The target is a STAS/SEC14 domain-containing protein from Sphingobium: MLLAEVRVAYDSDAAIVRCSLKGLLTPEVVEKYERSLQQEVALARQKSPRVRMLFDSGEGLVQPAEIVKRLREVGDRVRRPGDRLAVVAGSALLKMQAERTTDAQNDEQVFRSVADAEAWLKS

The starting antibody Fv has heavy (HC) and light (LC) chains, each numbered sequentially: VH: EVQLQQSGPELVQPGASVKISCKTSGYDFEYYEMHWVKQSHGKSLEWIGGIIPQDGFTSYKQSFKDKATLTVDKSSSTAYMELNSLTSEDSAVYYCATNRFDYWGQGTLVTVSA VL: DILLTQSPAILSVSPGERVSFSCRASQSVNDDLHWFQQRINGSPRLLIEYADNLQSGIPSRFSGSGSGTDFTLTINSVESEDIADYYCQQDMSDTITFGSGTKLEIK

The two are predicted to dock like this:
Amino acid sequence: MLLAEVRVAYDSDAAIVRCSLKGLLTPEVVEKYERSLQQEVALARQKSPRVRMLFDSGEGLVQPAEIVKRLREVGDRVRRPGDRLAVVAGSALLKMQAERTTDAQNDEQVFRSVADAEAWLKS
Amino acid sequence: EVQLQQSGPELVQPGASVKISCKTSGYDFEYYEMHWVKQSHGKSLEWIGGIIPQDGFTSYKQSFKDKATLTVDKSSSTAYMELNSLTSEDSAVYYCATNRFDYWGQGTLVTVSA
Amino acid sequence: DILLTQSPAILSVSPGERVSFSCRASQSVNDDLHWFQQRINGSPRLLIEYADNLQSGIPSRFSGSGSGTDFTLTINSVESEDIADYYCQQDMSDTITFGSGTKLEIK
């Protein structure tokens, strides 16, 4: 079994904070993710007050409901009005599930591909 | 070892309903999608819909929204598909399959008598 | 819905020959295109995931290629056990679709 992790890095060339996950996450991994995300978002805000974030869900594992709730809470604590979040879903079914709960007022959308997500973030 | 064991063949009359089971073992049922696929004789595979066992979220191909109902029983690691108002056009083999279609049930033949 | 068109409908070849199966999508599916084998009276079997990732337990004579709208499944040297129907499938759109299939016959 691969260890669970979330990677976060500010891509200065694209001006996008990139997040990707691996495995079934735990509360401990989500706490590490929040700290890393805060650091990378702070770097991004040095360049622009409006931050573009891309979260790649990887291979489409269904995360536990408590983990999903924690991830949303992290996003709410980090994002500011005008920030954008693109989520790349690992399956069509997961995309449709996620779309039921996305909030357009928070500038959040779900995609099946990184290319489509990046295009939206830059538009 | 991942296994998907489907319920046996059904011979039913028009207008009846049938409920097909897909009992799973060898993986954590709650965290993987389950899909259902129809194959009519001599025809290609047709996706019916999928369900996420964790919270019961479902999505269906439009043509099956009034025909099929997908459910799960997490305690028995079993997925179900109910087909209602059966007609001869519903006669087919029906498969359950995991989220990446990497594991399939053996298929359940449904025959609707004319 | 994304239409997957497979050609030809039937391939008839001799043992040991190299064969290729074509799948064309009506719009881009990036690399979200998968290949299945179905022998007579059998369930579909995943061969290739994401255009070119060979599944564990599948013989290395099988390979996949392509992206966007044009995809190919290849059997480098056909064996008698390869007699089957072959399907492509996409999971890019909200409605999952399968191709019409190509039947492989051995002369």
């Amino acid at each position: 079994m691969l260890l669970a992790e979330v990677r976060v890095a500010y891509d200065s060339d694209a001006a996008i904070v990139r997040c990707s996950l691996k495995g079934l996450l735990t509360p401990e991994v989500v706490e590490k993710y929040e700290r890393s995300l805060q650091q990378e978002v702070a770097l991004a805000r040095q360049k622009s007050p409006r931050v573009r974030m891309l979260f790649d869900s990887g291979e489409g594992l269904v995360q536990p409901a408590e983990i999903v709730k924690r991830l949303r809470e992290v996003g709410d604590r980090v994002r500011r009005p005008g920030d954008r979040l693109a989520v790349v879903a690992g399956s069509a079914l997961l995309k449709m599930q996620a779309e039921r709960t996305t909030d357009a007022q928070n500038d959040e959308q779900v995609f099946r591909s990184v290319a489509d997500a990046e295009a939206w973030l830059k538009s | 070892e991942v296994q998907l064991q489907q319920s046996g063949p059904e011979l039913v009359q028009p207008g009846a309903s049938v409920k097909i089971s897909c009992k799973t073992s060898g993986y954590d049922f709650e965290y993987y999608e389950m899909h259902w696929v129809k194959q009519s004789h001599g025809k290609s595979l047709e996706w019916i819909g999928g369900i996420i066992p964790q919270d019961g979220f479902t999505s269906y191909k439009q043509s099956f929204k009034d025909k099929a109902t997908l459910t799960v029983d997490k305690s028995s690691s079993t997925a179900y598909m109910e087909l209602n108002s059966l007609t001869s056009e519903d006669s087919a083999v029906y498969y359950c399959a995991t989220n990446r279609f990497d594991y399939w049930g053996q298929g359940t033949l449904v025959t609707v008598s004319a | 819905d994304i239409l997957l068109t497979q050609s030809p409908a039937i391939l008839s070849v001799s043992p040991g020959e190299r064969v290729s199966f074509s799948c064309r999508a009506s719009q881009s599916v990036n690399d979200d295109l998968h290949w299945f084998q179905q022998r007579i009276n059998g369930s579909p079997r995943l061969l290739i995931e994401y255009a070119d990732n060979l599944q564990s337990g599948i013989p290395s004579r099988f390979s996949g290629s392509g992206s966007g709208t044009d995809f190919t499944l290849t059997i480098n040297s056909v064996e008698s056990e390869d007699i089957a129907d072959y399907y492509c499938q996409q999971d890019m759109s909200d409605t999952i679709t399968f191709g019409s299939g190509t039947k492989l016959e051995i002369k």

All structures and binding outcomes here are computed, not measured.

The first mutant is HC Y32I + HC G50I. HC Tyr32 rests against target Leu61, while HC Gly50 only grazes target Leu93. The pair is predicted to bind far worse, so the starting sequence remains the working design. No reliable binding pose emerges. Losing the aromatic contact or crowding the space beside the glycine could be responsible.

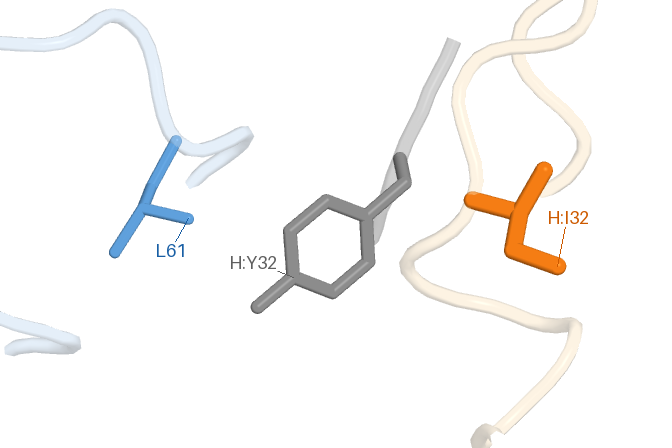
HC Y32I is overlaid on the earlier pose near target Leu61, with the old side chain gray, the new one orange and the target blue. Here and below, any dashes link polar atoms that lie close in one sampled model; the text goes by what most predictions agree on, which may be fewer bonds.

In HC E33Y + LC D32Q, two acidic residues change. HC Glu33 hydrogen-bonds to target Ser91 and contacts target Leu93, and LC Asp32 forms a salt bridge with target Arg112. The predicted effect is strongly negative. The antibody cannot be placed with confidence, perhaps because polar anchors are removed from both chains at once.

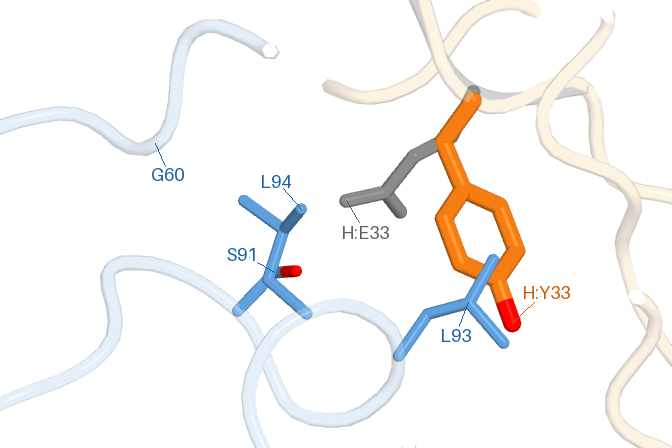
HC E33Y is overlaid on the earlier pose beside target Gly60, Ser91, Leu93 and Leu94.

HC H35W + HC F57Y alters neighbors of target Leu93. HC His35 touches that leucine, while HC Phe57 lies across the target's helical residues Leu93, Met96, Gln97 and Arg100. The mutant is inferior by the score. HC Tyr57 keeps the same partners, but HC Trp35 only brushes target Ser91 and Leu93. The larger indole may fit poorly, and new contacts elsewhere, with target Glu59 and Ala92, do not compensate.

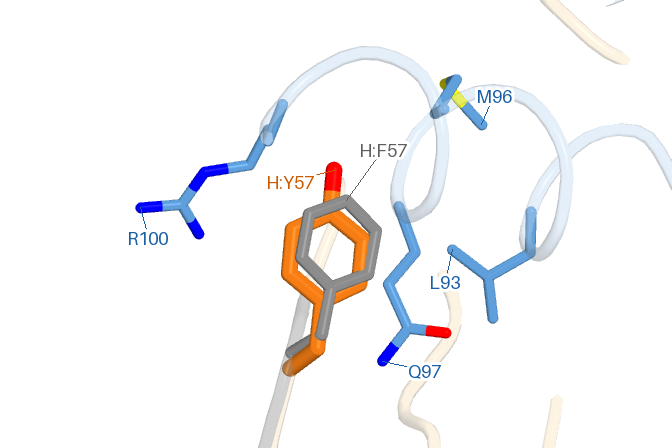
HC F57Y is shown with target Leu93, Met96, Gln97 and Arg100.

HC G50Y + HC F57R replaces the glycine near target Leu93 and the phenyl ring covering that helix. The combination is predicted to destabilize the complex greatly. With no trustworthy pose, the cause is conjectural: tyrosine may lack room, and arginine would bring positive charge toward target Arg100.

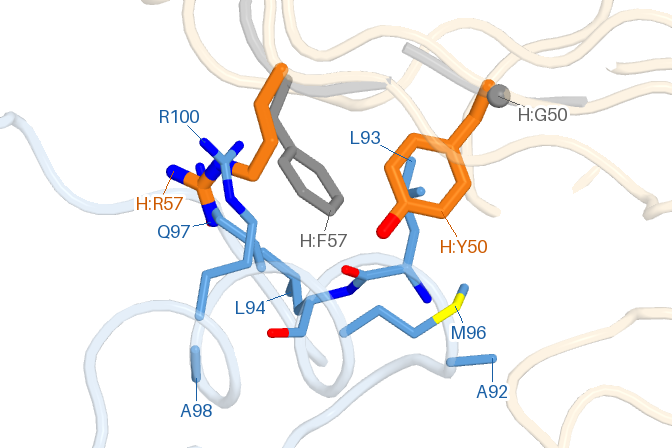
HC G50Y + HC F57R is overlaid on the earlier pose near target Leu93, Met96, Gln97 and Arg100.

The next mutant is HC Y32R + HC G56D + LC D32Y. HC Tyr32 contacts target Leu61, HC Gly56 has no steady partner, and LC Asp32 pairs with target Arg112. It is predicted to bind better and becomes the working design. LC Tyr32 lies against target Arg112 and Ser113 and hydrogen-bonds to the arginine's backbone. HC Arg32 skims target Val62, and HC Asp56 makes no lasting contact. Elsewhere, HC Tyr31 gains contact with target Gln63, while LC Asp91 loses its bond to the target Ala92 backbone. The new tyrosine's packing plausibly outweighs the lost salt bridge, although its contribution is not isolated.

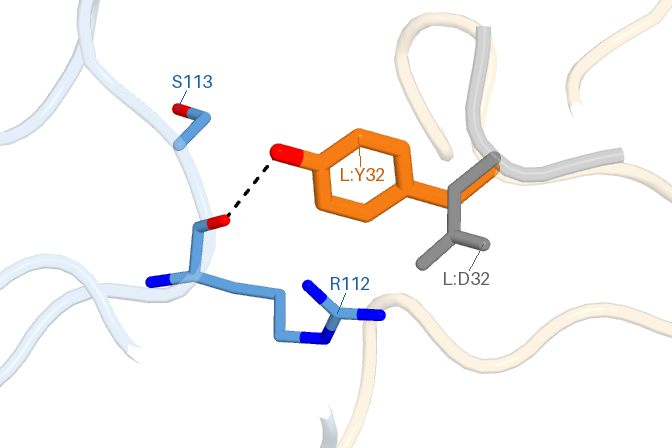
LC D32Y is shown with target Arg112 and Ser113.

HC G50Y + LC Y50L changes lightly engaged residues: HC Gly50 near target Leu93, and LC Tyr50 near target Gly90 and Arg112. It is expected to hurt badly, and yields no dependable pose. Every mutant enlarging HC Gly50 has behaved this way, suggesting that the site has little spare room.

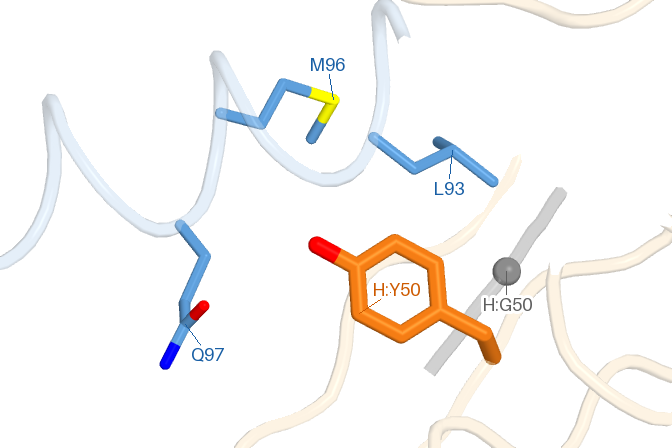
HC G50Y is shown with target Leu93, Met96 and Gln97.

In HC S59N + LC I96M, the original serine touches target Met96, and the isoleucine has no steady target contact. Predicted binding is essentially unchanged, so the working design stays. HC Asn59 still meets target Met96 and LC Met96 remains unengaged, which probably explains the tolerance.

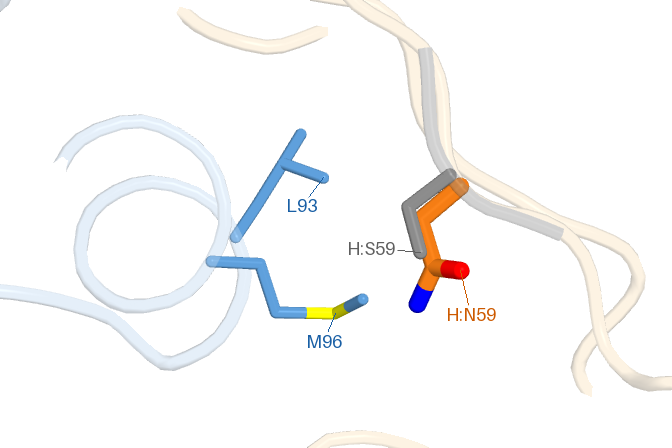
HC S59N is shown with target Leu93 and Met96.

HC D55S + LC M92Y replaces an aspartate hydrogen-bonded to target Gln97 and a methionine resting on target Arg112. The predicted effect is positive, and both substitutions are carried forward. HC Ser55 preserves the bond, LC Tyr92 hydrogen-bonds to target Asp116, and HC Ile52 gains contact with target Leu94. Tyrosine's reach may supply a useful polar link, while the target's neutral glutamine seems not to need a charged partner.

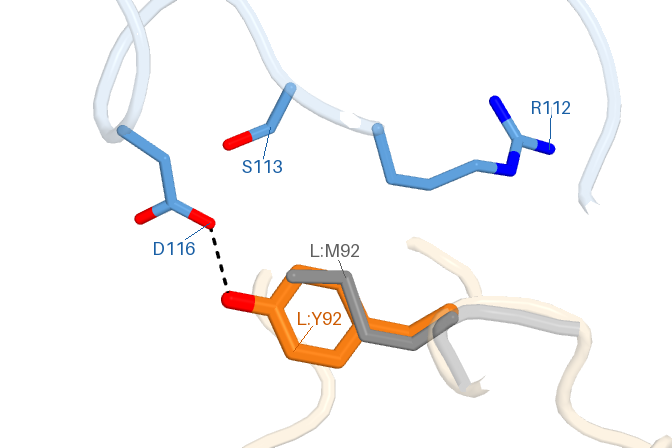
LC M92Y is shown with target Arg112, Ser113 and Asp116.

Next comes HC I52L + LC Y32S. HC Ile52 nestles among target Val62, Leu93, Leu94 and Gln97, and LC Tyr32 engages target Arg112 and Ser113. This mutant is far inferior by the score. HC Leu52 misses target Val62, LC Ser32 scarcely reaches target Arg112, and HC Tyr31 loses packing against target Val62 and Gln63. Altered branching and the missing ring may together loosen the fit, despite added contacts from HC Gln54.

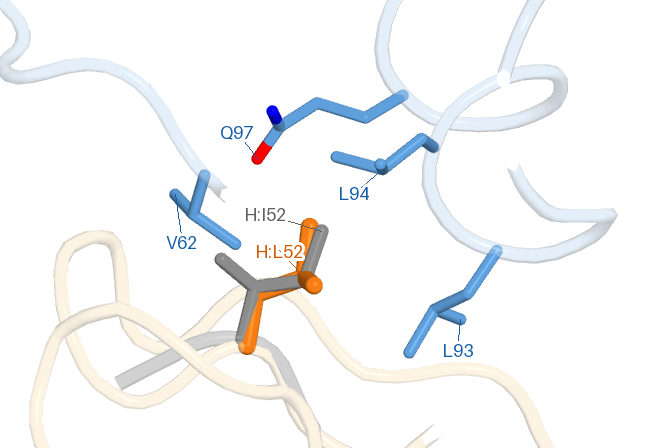
HC I52L is shown with target Val62, Leu93, Leu94 and Gln97.

HC I52L + LC Y32D + LC Y92D changes the same residues, plus the tyrosine bonded to target Asp116. It is predicted to bind much worse than the working design. LC Asp32 restores the salt bridge to target Arg112, but LC Asp92 merely grazes that arginine. HC Leu52 and HC Tyr31 lose the same packing as before. The repetition suggests that isoleucine's shape matters, though the lost tyrosines may also contribute.

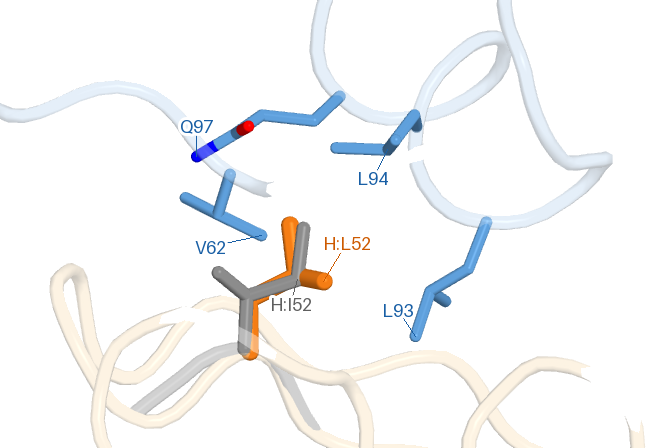
HC I52L in this mutant appears beside target Val62, Leu93, Leu94 and Gln97.

In HC Y31N + LC N30S, the outgoing tyrosine contacts target Leu24, Val62, Gln63 and Pro64, with a backbone-to-backbone hydrogen bond to the valine. LC Asn30 only brushes target Ser113. The pair is predicted to stabilize the complex and joins the working design. HC Asn31 retains the leucine contact and backbone bond, and adds a side-chain hydrogen bond to the target Val62 backbone. LC Ser30 has no steady partner. Satisfying this loop's backbone may be worth more than covering it with a ring.

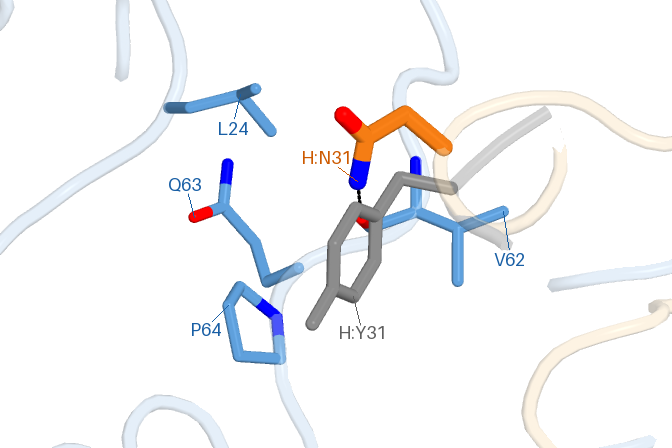
HC Y31N is shown with target Leu24, Val62, Gln63 and Pro64.

HC R32H + LC D94I follows. HC Arg32 hardly meets target Val62, whereas LC Asp94 forms a salt bridge with target Lys95, touches target Met96 and sits near the like-charged target Glu99. The change is expected to hurt. HC His32 contacts target Leu61, and LC Ile94 keeps only the methionine contact. The salt bridge is probably worth more than the added packing and relief from repulsion.

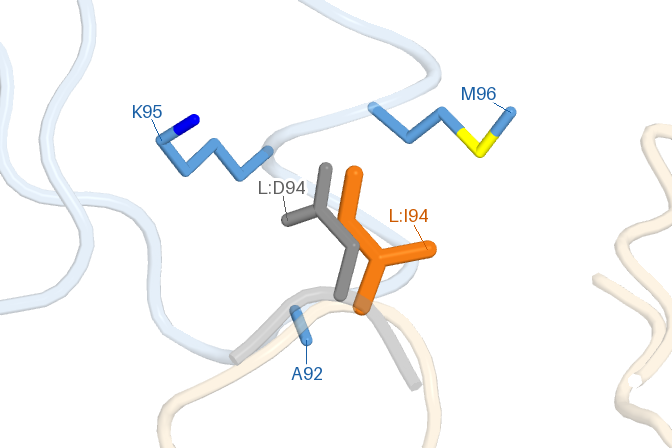
LC D94I is shown with target Ala92, Lys95 and Met96.

HC E33Y + HC F57Q + LC Y92K replaces the glutamate bonded to target Ser91, the ring spanning target Leu93 to Arg100, and the tyrosine bonded to target Asp116. The predicted effect is sharply negative. No credible pose is available to explain it, although the earlier mutant containing HC E33Y fares the same way.

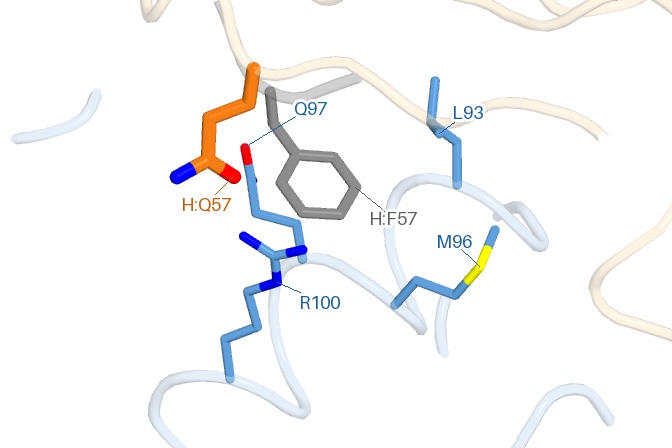
HC F57Q is overlaid on the earlier pose beside target Leu93, Met96, Gln97 and Arg100.

HC F57E + LC D91K exchanges the same helix-covering ring and an aspartate salt-bridged to target Arg112. Predicted binding is far worse. HC Glu57 gains a salt bridge to target Arg100 and a hydrogen bond to target Gln97, but abandons target Leu93 and Met96. LC Lys91 keeps only its backbone bond to target Arg112, and HC Ile52 loses some packing. Reduced hydrophobic cover and charge repulsion likely outweigh the gains.

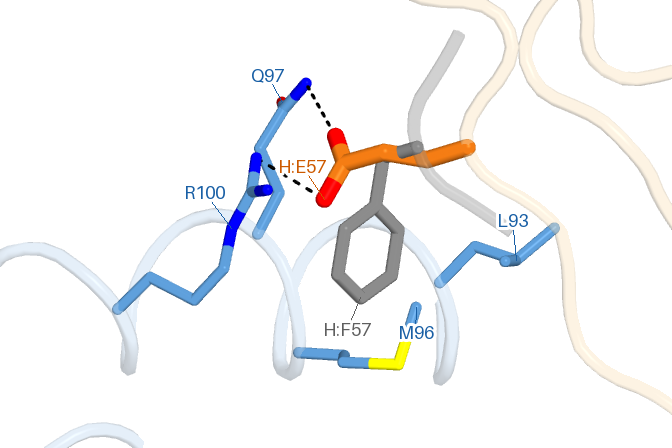
HC F57E is shown with target Leu93, Met96, Gln97 and Arg100.

In HC N31I + LC Y32W, both original side chains hydrogen-bond to the target backbone, the asparagine at Val62 and the tyrosine at Arg112. The mutant is inferior by the score. HC Ile31 and LC Trp32 preserve the packing but lose those bonds, and HC Asn99 loses its bond to the target Gly60 backbone. Packing alone appears to be an incomplete replacement.

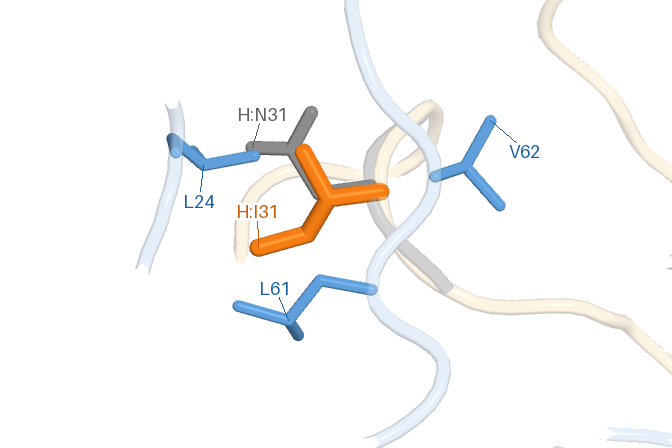
HC N31I is shown with target Leu24, Leu61 and Val62.

The best design overall carries HC Y31N + HC Y32R + HC D55S + HC G56D + LC N30S + LC D32Y + LC M92Y. Its interface is confidently modelled, and it is predicted to bind far better than the start.

Its sequence is: VH: EVQLQQSGPELVQPGASVKISCKTSGYDFENREMHWVKQSHGKSLEWIGGIIPQSDFTSYKQSFKDKATLTVDKSSSTAYMELNSLTSEDSAVYYCATNRFDYWGQGTLVTVSA VL: DILLTQSPAILSVSPGERVSFSCRASQSVSDYLHWFQQRINGSPRLLIEYADNLQSGIPSRFSGSGSGTDFTLTINSVESEDIADYYCQQDYSDTITFGSGTKLEIK

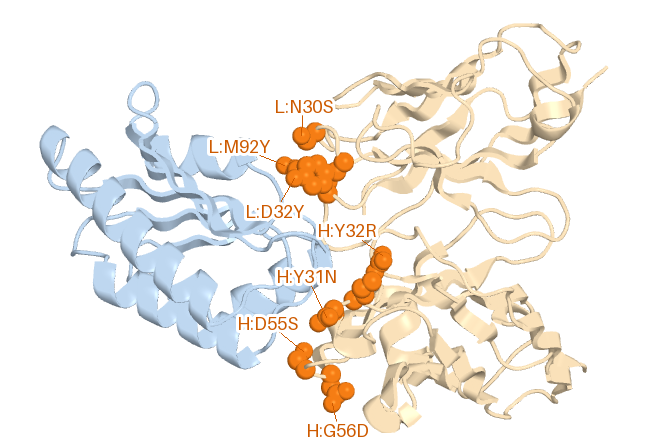
The final complex shows the target in pale blue and the binder in pale orange, with substituted side chains as orange spheres.

Against this target, the predictions favor hydrophobic cover for the helical surface around Leu93, supplied by branched HC Ile52 and aromatic HC Phe57. They also favor side chains that hydrogen-bond to loop backbone: the amides of HC Asn31, Gln54 and Asn99 at target Val62, Gln63 and Gly60, respectively, and LC Tyr32 at target Arg112. Hydroxyls at HC 55 and LC 92 suit target Gln97 and Asp116. Acidic residues remain at HC 33, LC 91 and LC 94, facing target Ser91, Arg112 and Lys95.

The predictions disfavor bulk at HC 35 or HC 50, leucine at HC 52, polar replacements for HC Phe57, loss of those acidic anchors, and trading backbone hydrogen bonds for packing alone. Because every mutant combines substitutions, each single-position preference remains an inference.